# Mutating a minibinder against a DUF2285 domain-containing protein

The target was a DUF2285 domain-containing protein from Hyphomicrobiales.

Target sequence: MLDPLAPSIEGEIAEDGFHAIVRDDQGDHRLWLPQGTQTMNAAVVIPLDEHFSERVQSIQRFQRWLTGKPSGPLPRWQRFSRYQIYRLSLMLRAWDGMTGGASRQEIASTLLNRDVKKLRSIDWKNAPERRRLIRLLKTSRELIEGGYLRLLQP

Starting binder: MDALLALELDRLGRGSSEPAFYYAVYQALRRDGERSPELRAEIERVLAYIRRSPAFQEAERRLAR

Here is the predicted structure of the unmutated complex.
């Protein structure tokens, strides 16, 4: 299975076994082979700690690499940017406003630009804030109708 | 996806999807706040907003059963 002398593998023998990095264009794999590990019939040991899920994802990437398949990108630590957090907040607040009976003009004046609150009907119909709110609510609906599951994928 | 969260979302999704959506956003942001201390204040403001939402409170009631 593993060849410790292969050019793609860099490693060091230590008292607790062999420590290696397997080079992969889509992200390296860090291995530790405890003393006495057989490379032909090796097994994987995963500690049951707070990083268990991340380790499982890493192992699935490695197994794909071992079988000649694309390993896929490194598991991403999900970090929302400041802008994404702001956008989520807007989506929640716009949706609450709509389901609570507020007009689109009221919602837009609260969330996007207070100056649209006093626009006459014809001026509101042409306001860019109206179009922005429609897009925001469409995105909110898509998330509610199942898209929220994508928020939880690695 | 966290296996516990996936089960919780499956239980919530058997009713209206709005509680599941609010719950999913809450848990995603809370998890990120544990990993992103520089954004903690912004995240907590959104979490506090969600906690007051009827949809989120409904999700919590369904899961407590």
């Amino acid at each position: 299975m593993l060849d410790p002398l292969a050019p793609s593998i860099e490693g060091e023998i230590a008292e607790d076994g062999f420590h290696a990095i397997v080079r992969d264009d889509q992200g390296d794999h860090r291995l530790w082979l405890p003393q006495g590990t057989q490379t032909m019939n090796a097994a994987v040991v995963i500690p049951l700690d707070e990083h268990f899920s991340e380790r499982v994802q890493s192992i699935q990437r490695f197994q794909r690499w071992l079988t000649g398949k694309p390993s896929g990108p490194l598991p991403r630590w999900q970090r929302f940017s400041r802008y994404q957090i702001y956008r989520l907040s807007l989506m929640l607040r716009a949706w609450d406003g709509m389901t609570g009976g507020a007009s689109r003009q009221e919602i837009a004046s609260t969330l996007l630009n207070r100056d649209v609150k006093k626009l006459r009907s014809i001026d509101w119909k042409n306001a860019p804030e109206r179009r922005r709110l429609i897009r925001l609510l469409k995105t909110s609906r898509e998330l509610i109708e199942g898209g929220y599951l994508r928020l939880l994928q690695p | 996806m966290d296996a516990l969260l996936a089960l919780e979302l499956d239980r919530l999704g058997r009713g209206s999807s709005e509680p599941a959506f609010y719950y999913a956003v809450y848990q995603a942001l809370r998890r990120d706040g544990e990993r992103s201390p520089e954004l903690r204040a912004e995240i907590e403001r959104v979490l506090a907003y969600i906690r007051r939402s009827p949809a989120f409170q409904e999700a919590e009631r369904r899961l407590a059963r």

All structures and binding outcomes here were predicted by computation, and none was measured.

## Trial 1

F21L, L29I, E42Q and Y49W changed the starting binder. Phe21 had lain against target Leu92, Leu143, Ile144 and Tyr148, and Leu29 against Phe80 and Leu88. Glu42 had paired with target Arg82, and Tyr49 had hydrogen-bonded to Asp96.

The variant's predicted interaction was far weaker than that of the start, which remained the running best. Leu21 no longer reached target Tyr148, Ile29 left Phe80, and the salt bridge and Asp96 bond disappeared. These losses probably added up.

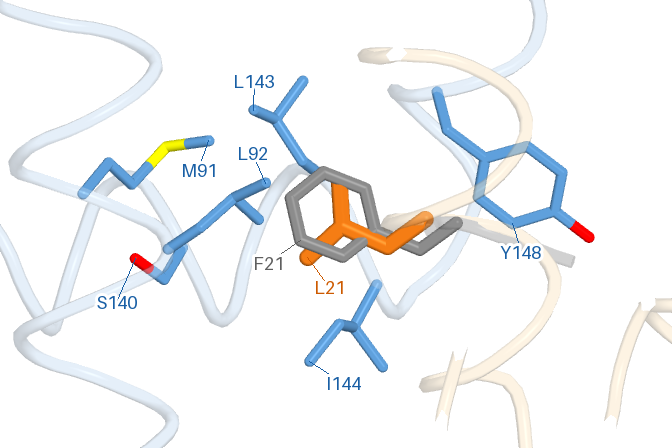
F21L is shown near target Leu92, Leu143, Ile144 and Tyr148, with the old side chain gray, the new one orange and target residues blue. Throughout, dashed lines are the polar contacts of just the one model drawn; a bond that most other predictions lack is treated as absent in the text.

## Trial 2

F21L came with R31Q, L39M and E42L. Beyond the Phe21 and Glu42 contacts, binder Leu39 had touched target Arg82 and Ile85, while Arg31 had only grazed the target.

Swapping these in left a much weaker predicted binder. No reliable complex emerged, so the cause was uncertain, though both the ring at 21 and the charge at 42 had again been removed.

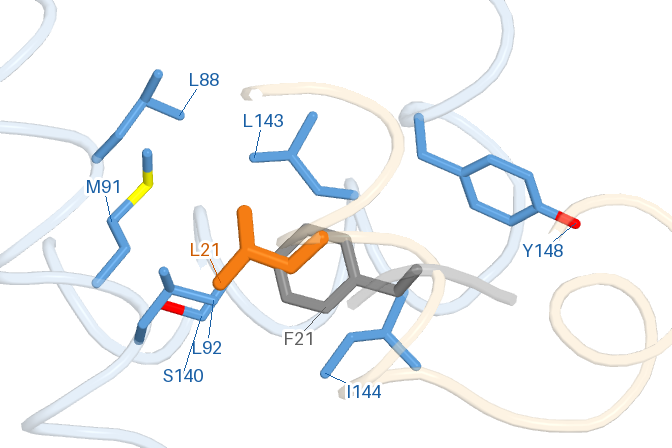
F21L, with the variant overlaid on the earlier pose, is shown near target Leu92, Ile144 and Tyr148.

## Trial 3

D32T and I50R replaced an aspartate hydrogen-bonded to the backbone of target Arg79 and Phe80, and an isoleucine resting on target Leu92.

The variant was expected to bind more weakly than the running best. Thr32 kept only the Phe80 bond, and Arg50 found no lasting partner. A charged side chain was presumably a poor substitute beside a leucine, though either mutation could have been responsible.

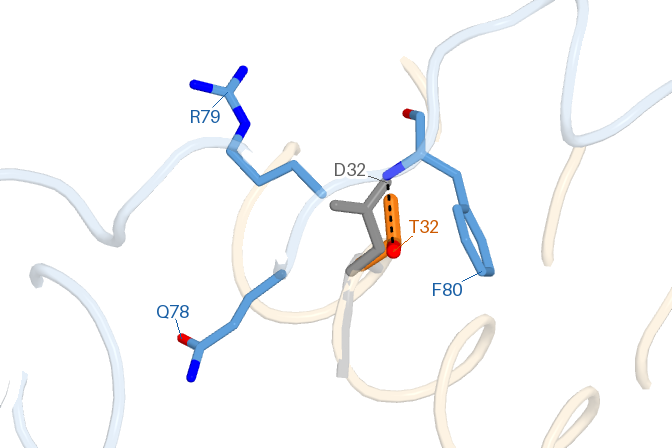
D32T, with the old binder overlaid on the new pose, is shown beside target Gln78, Arg79 and Phe80.

## Trial 4

M1F, L5W, Y22F and L29M came next. Binder Met1 and Leu5 had touched target Leu152, Tyr22 had hydrogen-bonded to Asp96, and Leu29 had met Phe80 and Leu88.

The modelled interaction lost strength against the running best. Trp5 and Met29 preserved their contacts, but Phe1 came away from the target. Phe22 still lay against target Asp96 without a hydroxyl to offer it, a plausible contributor to the decline.

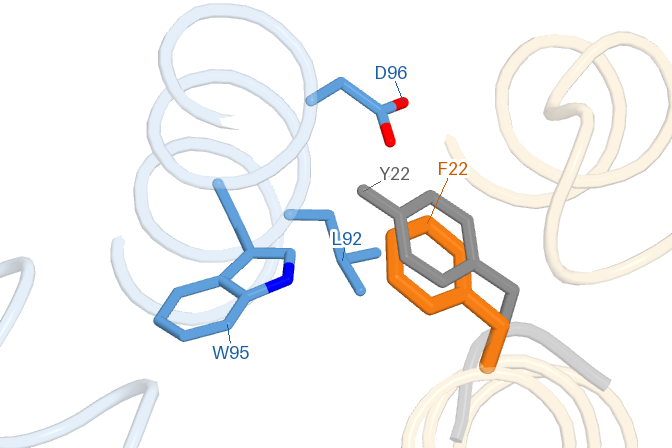
Y22F is shown with target Leu92, Trp95 and Asp96.

## Trial 5

M1I, D32W, E42M and I43E altered the residues facing target Leu152, the Arg79–Phe80 backbone, Arg82 and Ile85, respectively.

These swaps made the binder far weaker in prediction, and it could not be placed with confidence. Removing polar partners while putting a carboxylate beside hydrophobic target Ile85 may have mismatched the surface.

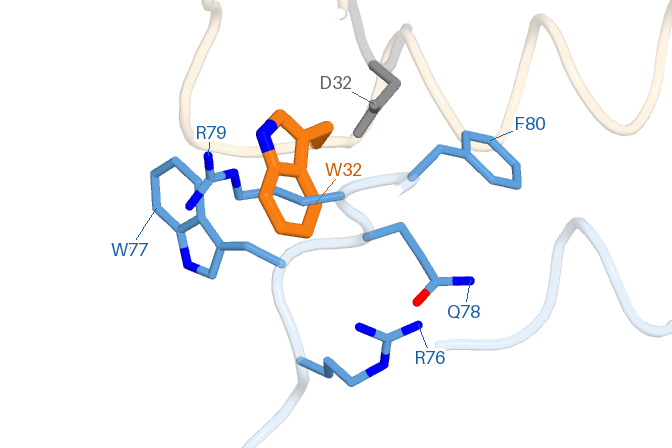
D32W, with the variant overlaid on the earlier pose, is shown along the target loop from Arg76 to Phe80.

## Trial 6

A24W, D32R, R35S and Y49R were made together. Binder Ala24 had sat against target Tyr148, Asp32 against Arg79 and Phe80, Arg35 against Trp77, and Tyr49 against Leu92, Arg93 and Asp96.

The variant was predicted to bind far more weakly, again without a dependable structure. Trp24 may have been too bulky, and the new arginines may have been repelled by target Arg79 and Arg93.

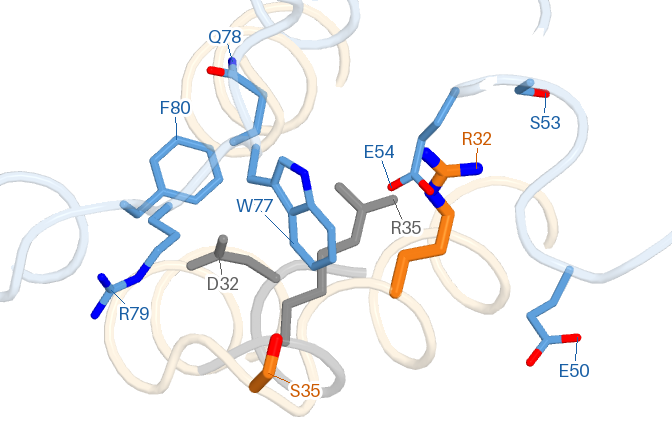
D32R and R35S, with the variant overlaid on the earlier pose, are shown near target Glu54, Trp77, Arg79 and Phe80.

## Trial 7

M1V and I43M exchanged the hydrophobic residues touching target Leu152 and Ile85.

The computed interaction weakened relative to the running best. The binder moved on the target, with Val1 disengaged and Met43 still on Ile85. The contacts did not clearly explain the loss.

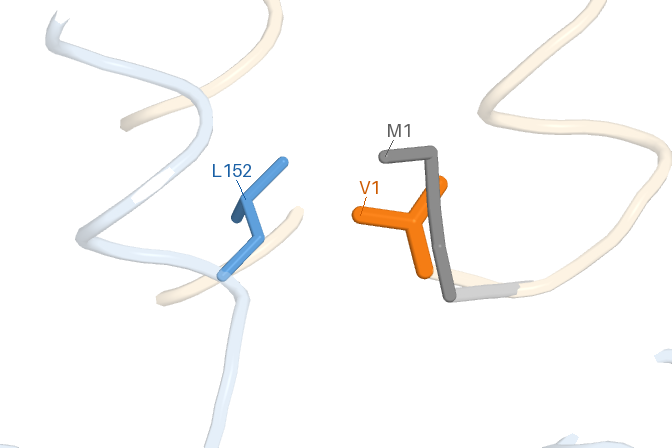
M1V, with the old binder overlaid on the new pose, is shown near target Leu152.

## Trial 8

S17G and D32Q replaced residues that had both hydrogen-bonded to target backbone, Ser17 at Ile144 and Asp32 at Arg79 and Phe80.

The pair gave a stronger predicted binder and was carried forward as the running best. Gly17 gave up its bond, while Gln32 bonded to the backbone of target Gln78 and Phe80. Glutamine is longer than aspartate and both donates and accepts hydrogen bonds, which may suit this loop, although its effect was not isolated.

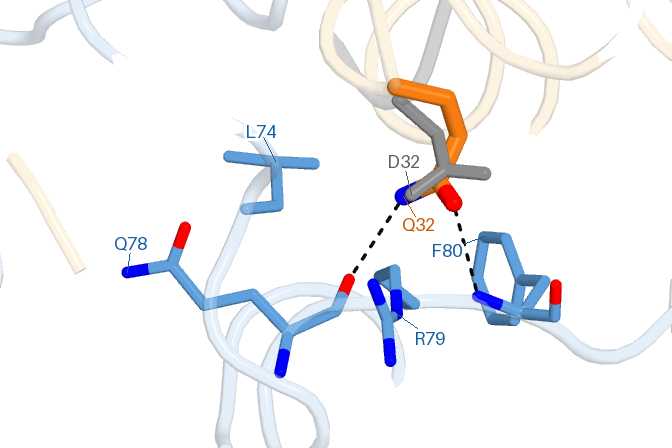
D32Q, with the old binder overlaid on the new pose, is shown with target Gln78, Arg79 and Phe80.

## Trial 9

A6R, F21W, Y22H and S36D followed. Binder Ala6 and Ser36 had been peripheral, whereas Phe21 had occupied the hydrophobic patch around target Leu143 and Tyr22 had engaged Leu92 and Asp96.

The variant was expected to bind more strongly and became the running best. In a shifted pose, Trp21 kept the old contacts and added target Met91, Trp95 and Ser140. His22 retained a bond to target Asp96, binder Ser53 gained one, Asp36 paired with target Arg79, and Arg6 stayed marginal. The larger ring probably filled the patch better, but the credit belonged to the set.

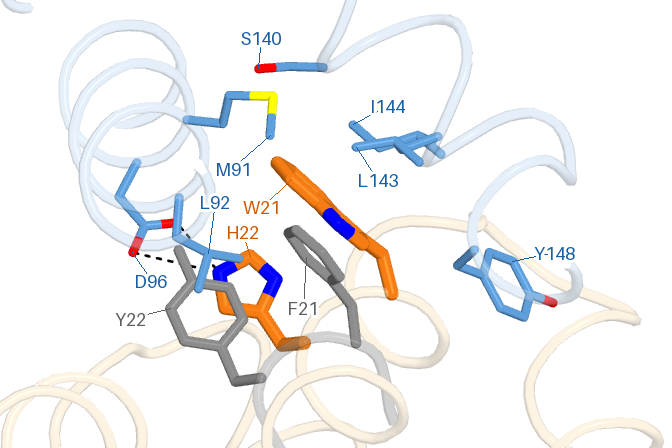
F21W and Y22H are shown among target Met91, Leu92, Asp96, Ser140, Leu143, Ile144 and Tyr148.

## Trial 10

L5P replaced a leucine in the binder's first helix that had touched target Leu152.

The predicted interaction kept about the same strength, and the running best stood. Pro5 lost the contact, while binder Ala24 and Arg31 picked up target Leu151. Leu5 was apparently dispensable or easily compensated.

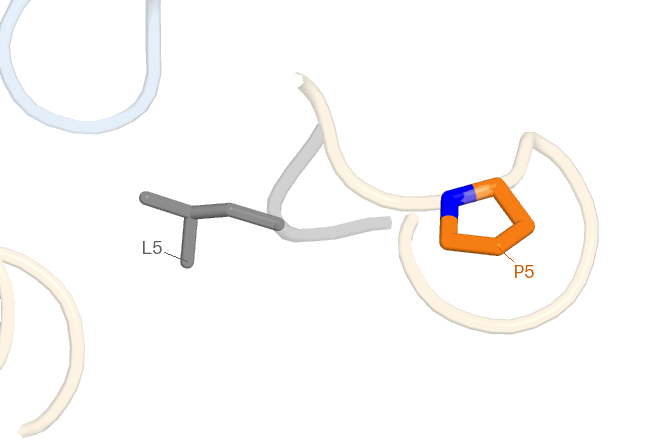
L5P is shown with the old binder overlaid on the new pose and no target residue near enough to draw.

## Trial 11

D36Y changed the binder loop residue that had formed a salt bridge with target Arg79.

The swap left an equally good binder in the model and was not retained. Tyr36 lay against the same arginine, suggesting that the charge pair was optional or that the ring made up for it.

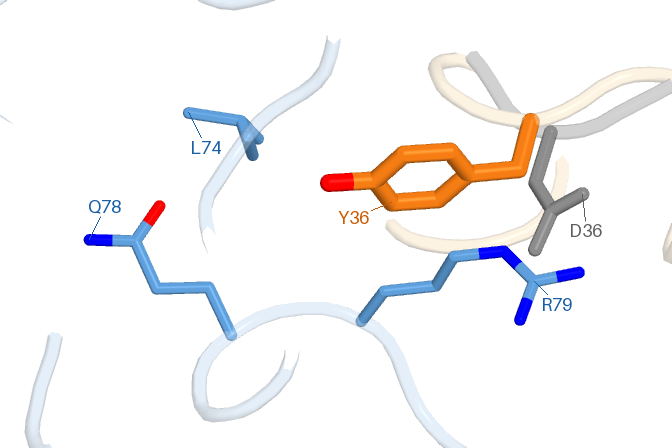
D36Y, with the old binder overlaid on the new pose, is shown near target Leu74, Gln78 and Arg79.

## Trial 12

Q32D and I43F restored the original aspartate where Gln32 had gripped target Arg79 and Phe80, and enlarged the residue on target Ile85.

Predicted binding fell far below the running best. Asp32 touched only target Phe80, with no backbone bond, and Phe43 now reached Phe80 too. Binder Asp36 and Ser53 also lost their polar links. The shorter residue at 32, crowding from Phe43, or both may have unsettled the loop contacts.

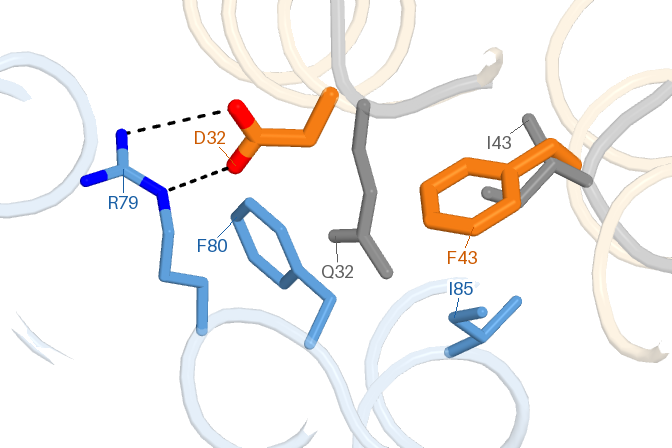
Q32D and I43F are shown with target Arg79, Phe80 and Ile85.

## Trial 13

V25A trimmed a binder side chain that had lain against target Leu88 and Leu92.

The modelled interaction gained strength, and this became the running best. Ala25 touched only target Leu88, but binder Ala28, Leu29 and Gln32 gained contacts with Leu151, Leu88 and Trp77, respectively. Although Asp36 let go of target Arg79, the smaller residue seemed to allow the helix to settle more snugly.

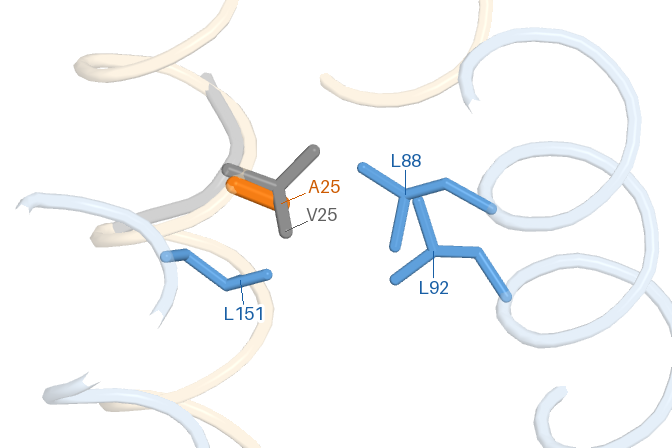
V25A is shown with target Leu88, Leu92 and Leu151.

## Trial 14

G13A and E18D changed a glycine skimming target Tyr148 and a glutamate that had hydrogen-bonded to target Trp95 and touched Ile144.

The swaps left a weaker predicted binder. Ala13 remained marginal, while Asp18 lost both partners yet stayed near the like charge of target Asp96. Aspartate was probably too short. Binder Arg35 and Glu38 also lost bonds to the distant target loop.

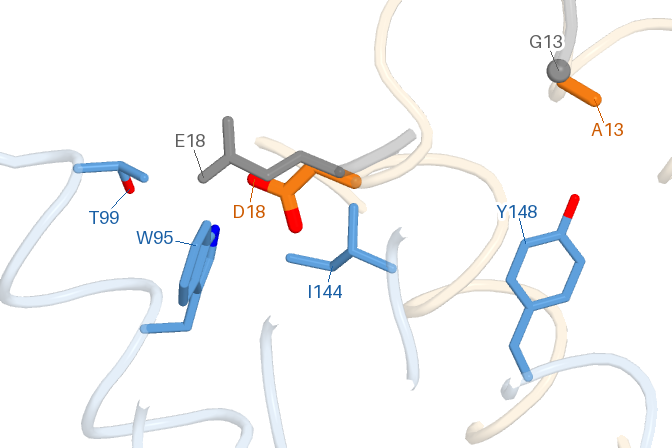
E18D and G13A are shown with target Trp95, Ile144 and Tyr148.

## Trial 15

G17H, Q27E, E42L and S53E were combined. Binder Gly17 and Gln27 had made only glancing contacts, while Glu42 had paired with target Arg82 and Ser53 with Asp96.

The variant was expected to bind much more weakly than the running best. The binder shifted, with His17 against target Ile144 and Tyr148. Leu42 forfeited the salt bridge, and Glu27 and Glu53 approached target Asp28 and Asp96, so electrostatics probably contributed.

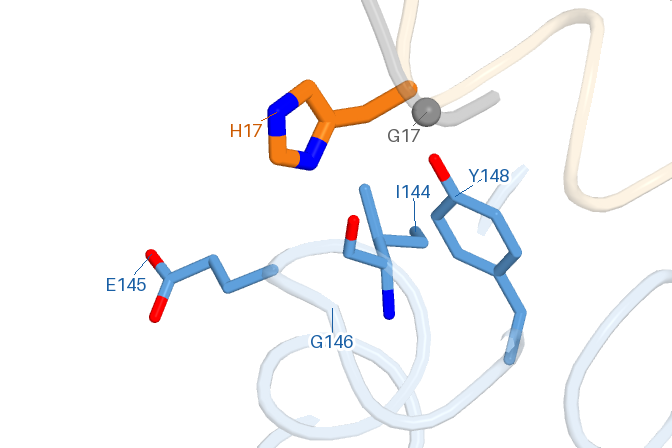
G17H, with the old binder overlaid on the new pose, is shown near target Ile144 and Tyr148.

## Trial 16

A55I and E60L altered the binder's fourth helix, where neither residue had consistently touched the target.

The predicted interaction held about level, so neither was kept. Ile55 reached target Thr99, Leu60 stayed clear, and binder Gln32 lost some loop contacts. Extra hydrophobic bulk at this edge apparently offered little.

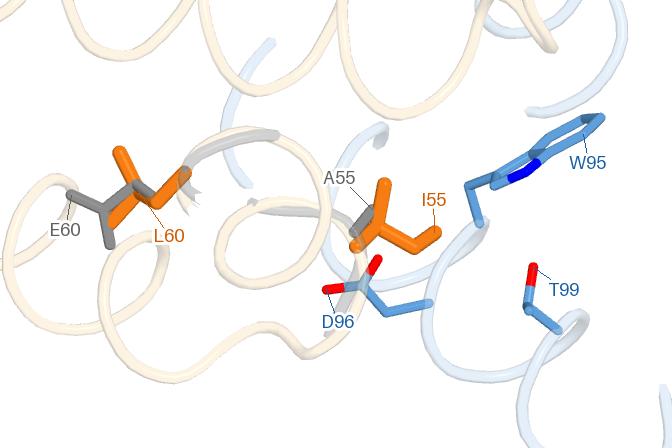
A55I and E60L, with the old binder overlaid on the new pose, are shown with target Trp95, Asp96 and Thr99.

## The final design and what the target wants

The best design came from trial 13 and carried A6R, S17G, F21W, Y22H, V25A, D32Q and S36D. It had a confidently modelled interface and was predicted to bind far better than the start.

Final binder: MDALLRLELDRLGRGSGEPAWHYAAYQALRRQGERDPELRAEIERVLAYIRRSPAFQEAERRLAR

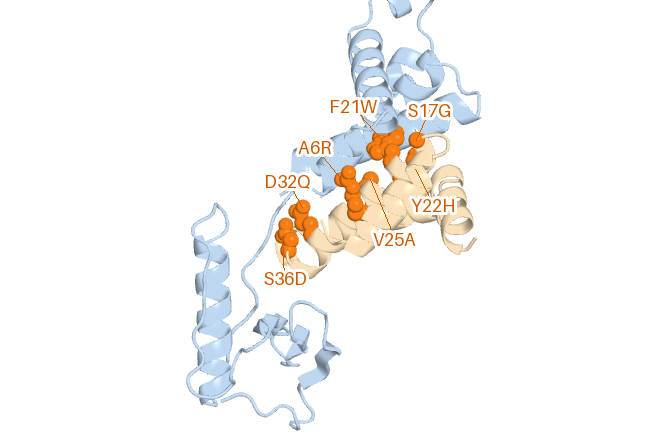
The final complex is shown with the target pale blue, the binder pale orange and the side chains that differ from the start as orange spheres.

The predictions favored a binder whose second helix carried most of the interface. They favored a large aromatic, Trp21, in the patch bounded by target Met91, Leu92, Trp95, Leu143, Ile144 and Tyr148, and a small Ala25 against Leu88. Only the gain from Ala25 was established by a single mutation. Hydrophobic binder residues at 29, 39, 43 and 50 covered the stretch from target Phe80 to Leu92.

Around that core, the preferred designs gave target Asp96 hydrogen-bond partners in His22, Tyr49 and Ser53. They set Glu18 against target Trp95, Glu42 against Arg82, and Gln32 and Arg35 along the loop from Pro75 to Phe80. Binder positions 5, 36, 55 and 60 tolerated the changes tried.

The predictions argued against variants that shrank residues 18 or 21, removed the charge at 42, put charges at hydrophobic positions 43 or 50, or added an acid beside target Asp96. Those mutations always came with others, so each warning remained an inference.